# Mutating a nanobody against a DUF4286 family protein

The target is a DUF4286 family protein from Bacteroidota, possibly a single domain of it.

Target sequence: MYIYNVTINIDETIHQEWLVWIENHIREMLATGRFLSARLIQVLVEEETGGVTYSIQYTADSRKSF

Starting nanobody: QVQLVESGGGSVQAGGSLRLSCAASGSTVSNLILGWYRQAPGKQRELVAAIFNDGRTHYADFVKGRFTISRDNAKNTVYLQMNSLKPEDTAVYYCKAYDHSALGSPGRGDYWGQGTQVTVSS

The two are predicted to dock like this:
Amino acid sequence: MYIYNVTINIDETIHQEWLVWIENHIREMLATGRFLSARLIQVLVEEETGGVTYSIQYTADSRKSF
Amino acid sequence: QVQLVESGGGSVQAGGSLRLSCAASGSTVSNLILGWYRQAPGKQRELVAAIFNDGRTHYADFVKGRFTISRDNAKNTVYLQMNSLKPEDTAVYYCKAYDHSALGSPGRGDYWGQGTQVTVSS
């Protein structure tokens, strides 16, 4: 089992728009059949640029599913 | 990995216009969310405008219709058209990319350019 992670810092002013966008993006990624599941996790850190940091994680049973 | 190169900055009188360019490599801009940020001396970096891969745009309140973000997929480039410039727009402008599909490279999916200086004199 493999976990693919992308960590992204999102500016506060586009945060809510991005949440709508990322929900759809995750749905599209799962619809490819390459991944078993996905998680959207807020990372509780303060970054120099401000904003909100998220980790987007996908599980897969093979690297070649990717 | 995404690389971003900004250009088009410079000095201009208040009321003038500039067009900033952000050329991307390592991914196509049609797969990215891209934003323009700015940082004035002694201030925090702040979002100016963003364009989502589906074409939706967002502008900071201070833009007030003066700036337009756009994307040219054929040139793999994002633009910021800045009109009616004011001295308070003086800053270094940075391009930022958000690559949500970089799943073969664990770690950060956001990338910054080097910045381009914009100076607006009264």

The site spans a target strand bearing Thr7, Ile8 and Asn9, and a target helix bearing Trp18, Trp21, Ile22 and His25. The nanobody's CDR3 loop follows the strand and reaches the helix, which CDR1 and CDR2 also meet. Numbering is sequential along each chain, and residues belong to the nanobody unless marked as the target's.

All structures and binding outcomes here come from computation rather than measurement. Each trial modifies the template, the best design so far, and is compared with it.

## Asp110Val

Asp110Val is predicted to bind worse. In CDR3, valine still rests against target Ile8 but cannot make aspartate's hydrogen bond to the backbone of target Asn9. Lys96 loses its bond to that backbone too, suggesting a shared polar anchor.

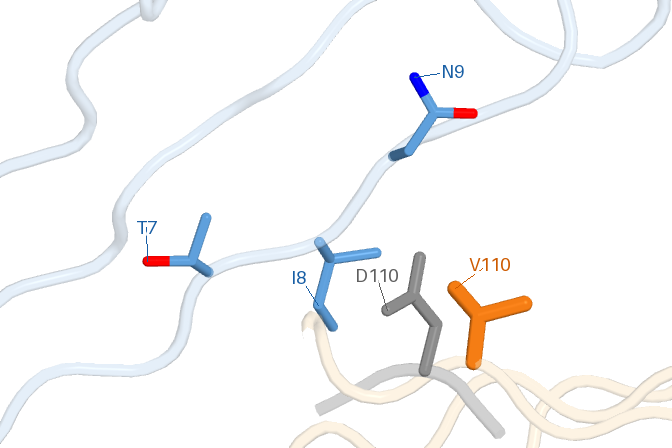
Asp110Val beside target Ile8 and Asn9, with the old side chain gray, the new orange and the target blue. These views use one predicted model apiece and draw its polar contacts as dashes; the text counts only contacts that most of the models share.

## Asp99Arg + Gly109Phe

Asp99Arg + Gly109Phe greatly underperforms in silico and has no reliable pose. In the template's CDR3, Asp99 grazes target Val6 and Ile8, while Gly109 hydrogen-bonds to target Thr7, backbone to backbone. Either reversed charge or added bulk could disturb this pairing.

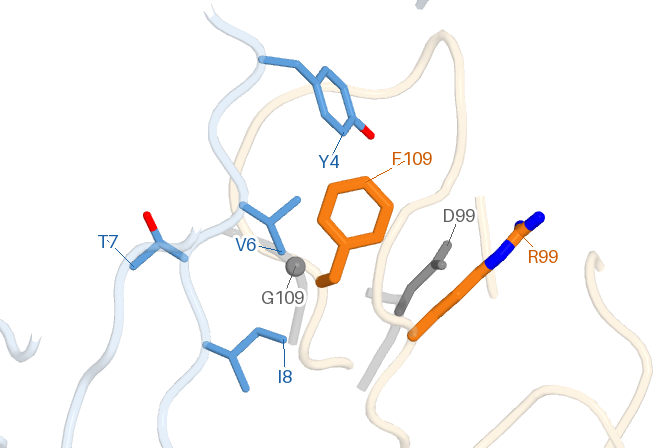
Asp99Arg + Gly109Phe near target Val6, Thr7 and Ile8.

## Ser101Asp

Ser101Asp is predicted to bind better and becomes the template. This CDR3 serine has no stable target contact, whereas aspartate brushes target His25 and Met29. A carboxylate near histidine may be favorable, although framework Leu47 loses contact with target Asp11.

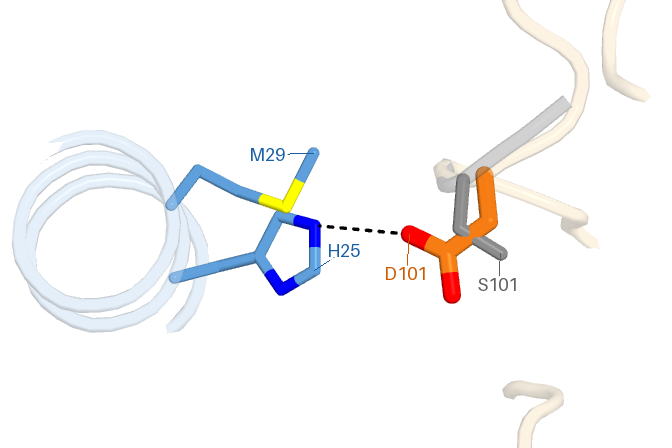
Ser101Asp beside target His25 and Met29.

## His58Tyr + His100Tyr

By the score, His58Tyr + His100Tyr is far inferior, and its placement is uncertain. His58 in CDR2 lies against target Ile14. His100 in CDR3 nestles among target Ile8, Trp18, Trp21, Ile22 and His25, hydrogen-bonding to target Trp18. Tyrosine may be too long for that pocket.

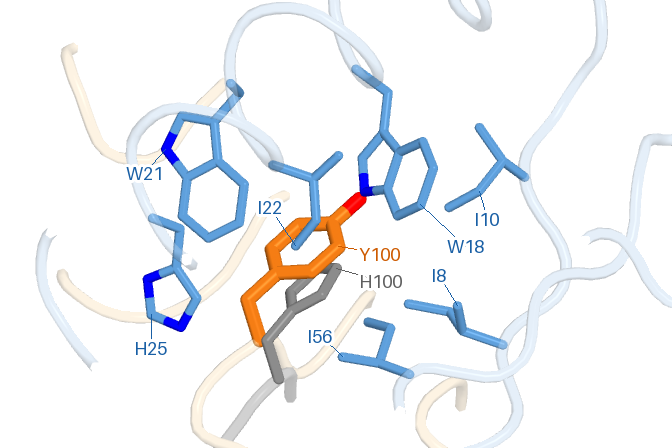
His100Tyr among target Trp18, Trp21 and Ile22.

## Phe52Asn + His100Phe

Phe52Asn + His100Phe is predicted to bind much worse, with no dependable model of the complex. Asparagine removes the CDR2 ring that covers target Glu17, Trp18 and Trp21, and phenylalanine cannot supply His100's hydrogen bond. Either loss could matter.

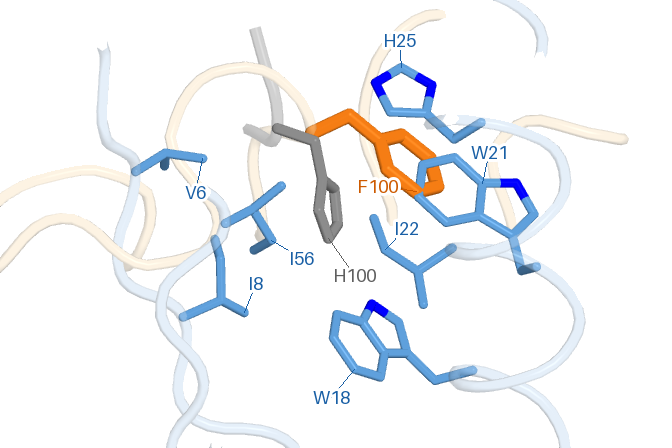
His100Phe overlaid on the template's pose, near target Trp18 and Trp21.

## Phe52Ile + Gly109Leu

In silico, Phe52Ile + Gly109Leu underperforms badly and cannot be placed with confidence. Isoleucine is hydrophobic but offers the target tryptophans no flat face, while leucine may crowd the pairing with target Thr7.

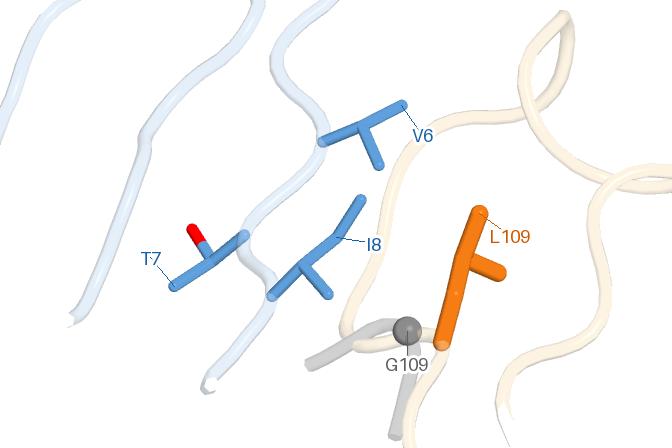
Gly109Leu beside target Val6, Thr7 and Ile8.

## Tyr98Arg + Gly104Glu

Tyr98Arg + Gly104Glu is far inferior by the score, its binding mode unresolved. In CDR3, Tyr98 lies on target Ile8 and Ile10, and Gly104 skims target Asn5. Putting a charge against two isoleucines is a plausible cost, though glutamate may contribute.

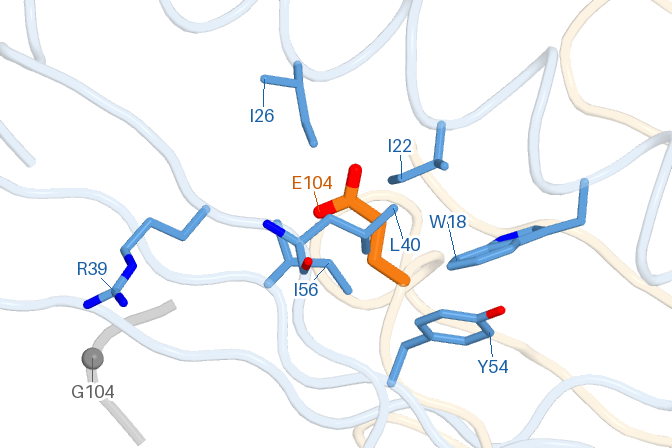
Gly104Glu overlaid on the template's pose, with target Ile22, Arg39 and Tyr54.

## Ile33Asn + Tyr98Phe

Much worse binding is predicted for Ile33Asn + Tyr98Phe, which lacks a trustworthy pose. Ile33 in CDR1 leans on target Trp21, a contact that polar asparagine may suit poorly. The effect of losing Tyr98's hydroxyl cannot be separated out.

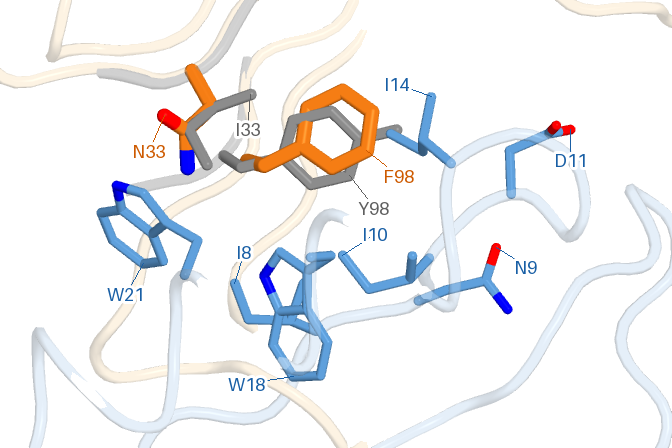
Ile33Asn + Tyr98Phe overlaid on the template's pose, near target Ile8, Ile10 and Trp21.

## Asn53Trp + His100Ile

Asn53Trp + His100Ile heavily underperforms in silico, and no clear complex emerges. Asn53 in CDR2 touches and hydrogen-bonds to target Trp21. The pair therefore replaces the bonding partners of both target tryptophans, which may explain the drop.

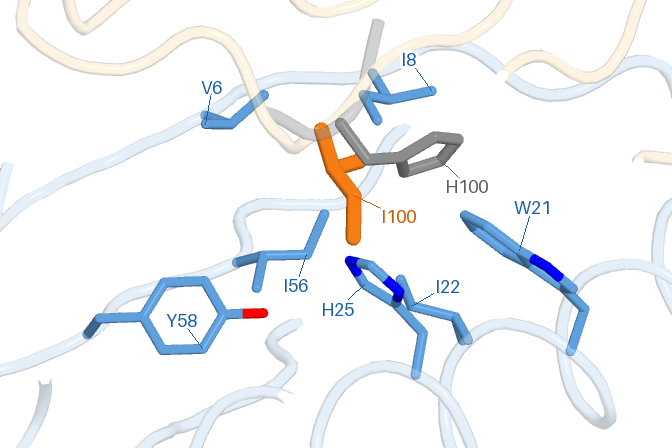
His100Ile among target Ile8, Trp21 and Ile22.

## Gly109Met

Gly109Met alone is predicted to bind far worse. The backbone bond to target Thr7 survives and methionine adds contact with target Val6, so the contacts do not explain the result. The loop may need glycine's small size or backbone freedom.

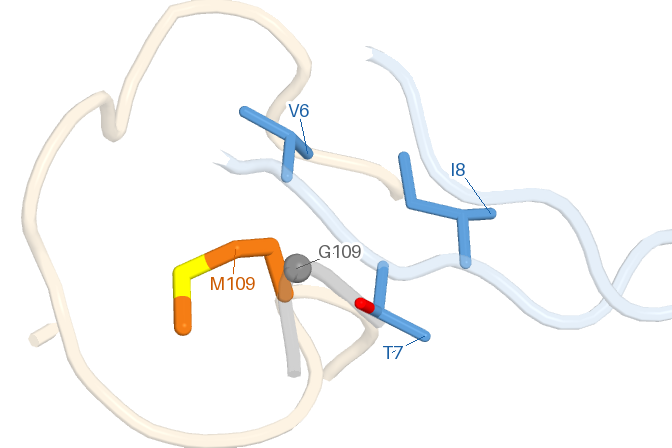
Gly109Met beside target Val6 and Thr7.

## Tyr98Leu + Gly104Asp

Tyr98Leu + Gly104Asp outperforms the template in silico, and both mutations carry forward. Leucine keeps contact with target Ile8 but gives up target Ile10, while Asp104 has no consistent partner. Elsewhere, Leu47 regains target Asp11 and Ala102 meets target Val6. The interface may settle more comfortably, but neither mutation can be credited alone.

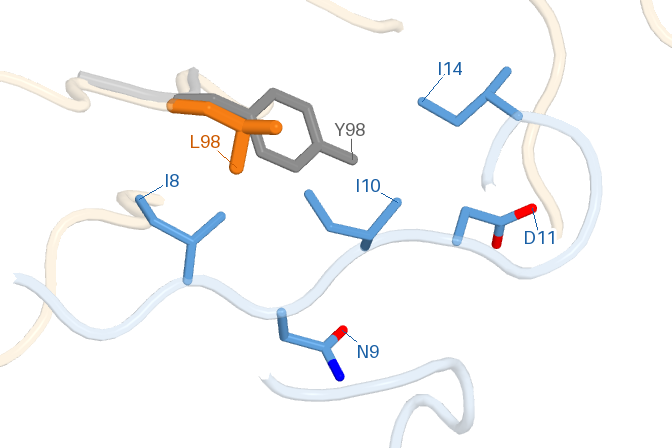
Tyr98Leu beside target Ile8 and Ile10.

## Arg56Gln + Leu98Tyr

By the score, Arg56Gln + Leu98Tyr is greatly inferior, with an uncertain pose. Arg56 in CDR2 only grazes target Glu17 and Trp21. Since earlier templates accommodate Tyr98, the cause may be the lost positive charge, or a poorer fit of tyrosine alongside Asp104.

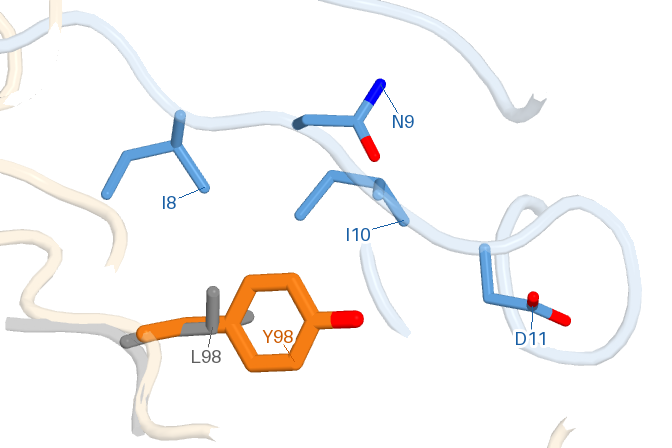
Leu98Tyr overlaid on the template's pose, near target Ile8 and Ile10.

## Asp99Thr + Arg108His

Asp99Thr + Arg108His is predicted to bind much worse. Threonine keeps Asp99's light contacts. Arg108 in CDR3, however, lies along target Thr7 and forms a salt bridge with target Glu47, whereas the shorter, mostly neutral histidine merely brushes the strand. The lost bridge is the likelier cause, though it is not tested alone.

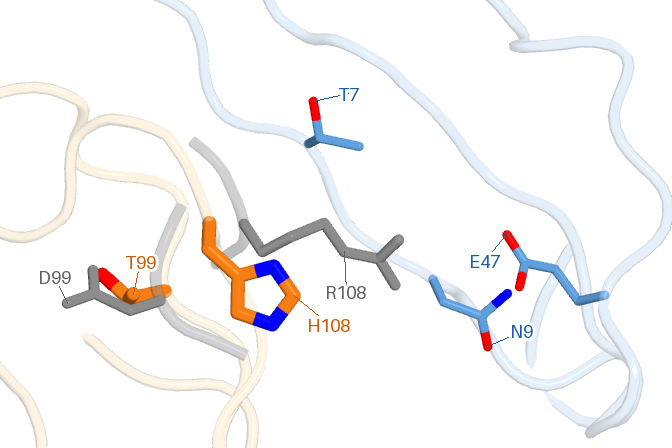
Asp99Thr + Arg108His with target Thr7, Asn9 and Glu47.

## Phe52Met + Gly109Val

Phe52Met + Gly109Val underperforms severely in silico and yields no convincing complex. Flexible methionine may replace the ring against the target helix poorly, and branched valine may strain the backbone beside target Thr7.

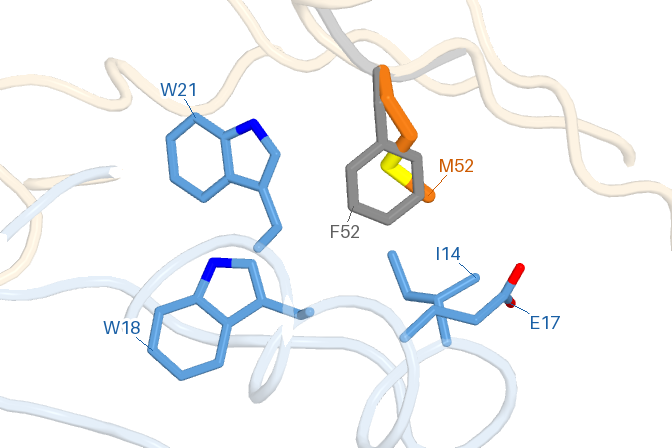
Phe52Met overlaid on the template's pose, near target Glu17, Trp18 and Trp21.

## Ala50Thr + Leu98Ile

Far worse binding is predicted for Ala50Thr + Leu98Ile, whose placement is unreliable. Ala50 in CDR2 just reaches target Ile14, and Leu98 rests on target Ile8. Both replacements branch close to the backbone, where room may be scarce.

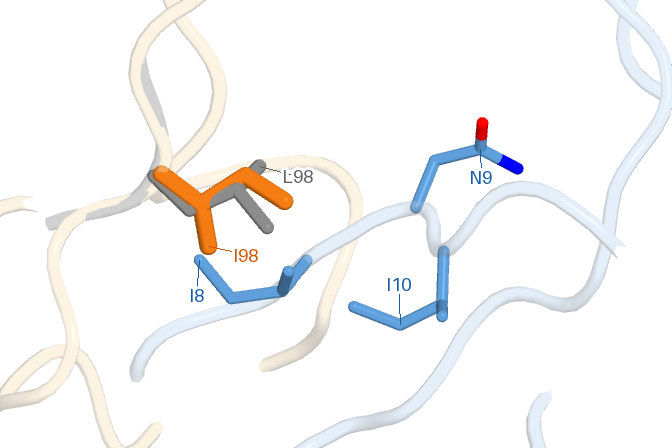
Leu98Ile overlaid on the template's pose, near target Ile8 and Ile10.

## Leu34Val + Asn53Thr

Leu34Val + Asn53Thr is superior by the score and becomes the template. Position 34 in CDR1 has no lasting target contact before or after, and threonine preserves asparagine's packing and hydrogen bond with target Trp21.

The benefit may be indirect. Phe52 now reaches target Ile14, and new hydrogen bonds join Lys96 to target Asn9 and Asp101 to target His25. In exchange, Ala102 leaves target Tyr4 and Val6, and Gly107 loses a backbone bond to target Asn5.

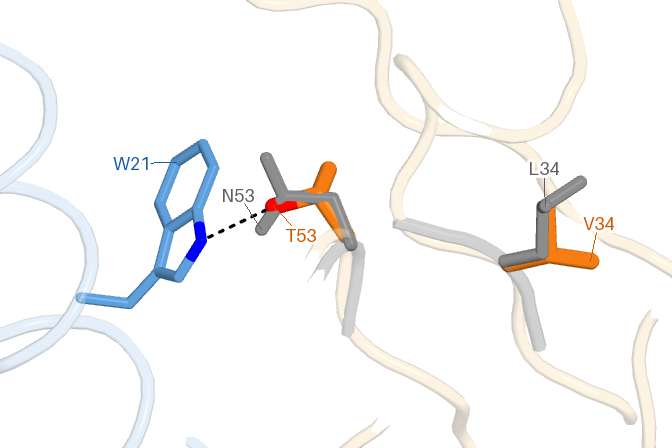
Leu34Val + Asn53Thr with target Trp21.

## Thr53Val + His100Tyr

Thr53Val + His100Tyr is predicted to bind far worse. Valine still touches target Trp21 but loses the hydrogen bond. Tyrosine bonds to target Trp21 instead of target Trp18, and both it and Leu98 lose touch with target Ile8. A new salt bridge from Arg56 to target Glu17 apparently cannot compensate.

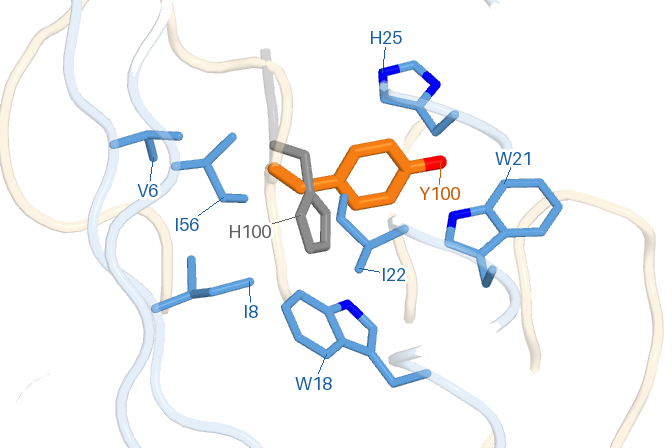
His100Tyr with target Ile8, Trp18, Trp21 and His25.

## Gly109Pro

In silico, Gly109Pro greatly underperforms, leaving the pose undetermined. Proline restricts the backbone and lacks an amide hydrogen, so it probably disrupts pairing with target Thr7.

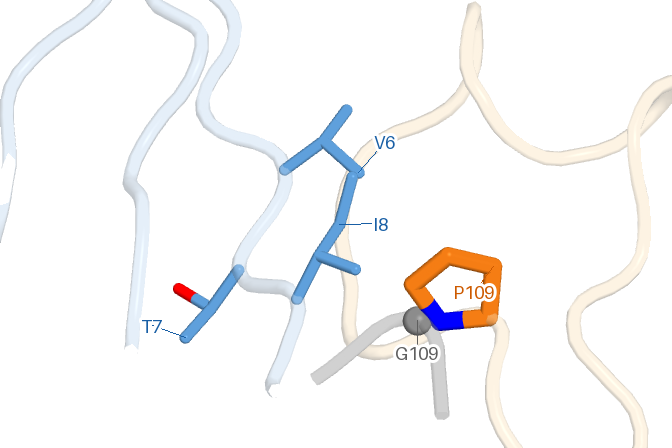
Gly109Pro beside target Val6, Thr7 and Ile8.

## Thr53Ile + Leu98Asp

Thr53Ile + Leu98Asp is far inferior by the score and gives no dependable pose. Isoleucine lacks a hydroxyl to offer target Trp21, and aspartate puts a charge where leucine meets target Ile8. Both changes are plausibly costly.

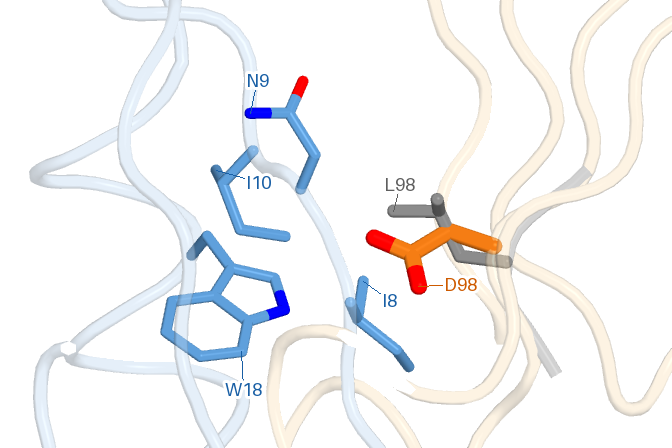
Leu98Asp overlaid on the template's pose, near target Ile8, Ile10 and Trp18.

## Leu34Val + Asn53Thr + Tyr98Leu + Ser101Asp + Gly104Asp

The best design carries these five mutations and is predicted to bind far better than the starting nanobody. Its interface is modelled confidently, with Asp104 now resting against target Phe66.

Final nanobody: QVQLVESGGGSVQAGGSLRLSCAASGSTVSNLIVGWYRQAPGKQRELVAAIFTDGRTHYADFVKGRFTISRDNAKNTVYLQMNSLKPEDTAVYYCKALDHDALDSPGRGDYWGQGTQVTVSS

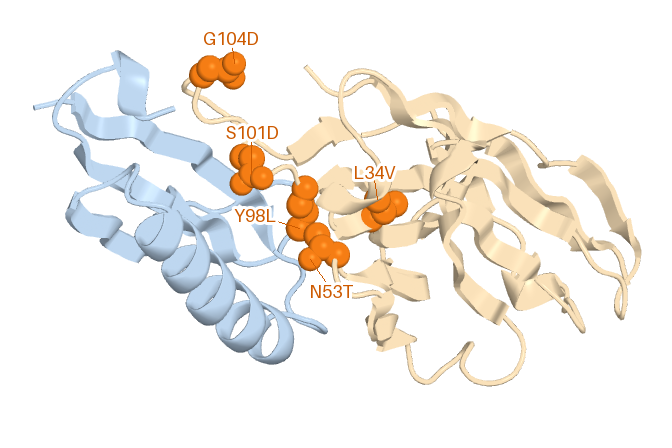
The final complex, with the target pale blue, the nanobody pale orange and the mutated side chains as orange spheres.

Along the target strand, the predictions favor backbone pairing of Gly107 and Gly109 with target Thr7. They also favor hydrogen bonds from Lys96 and Asp110 to target Asn9, and a long, positive Arg108 reaching target Glu47. Hydrophobic contact comes from Leu98 on target Ile8 and from Leu103 among target Tyr4, Tyr58 and Phe66.

At the target helix, they favor hydrophobic Ile33 and aromatic Phe52, a small hydrogen-bonding residue at 53, histidine at 100 bonded to target Trp18, and aspartate at 101 near target His25.

The clearest changes to avoid are replacing Gly109 and removing Asp110's hydrogen bond, since single mutations test both. Every variant that replaces Phe52 or His100, or puts a charge at 98, is also predicted to bind far worse, although that evidence comes only from paired mutations.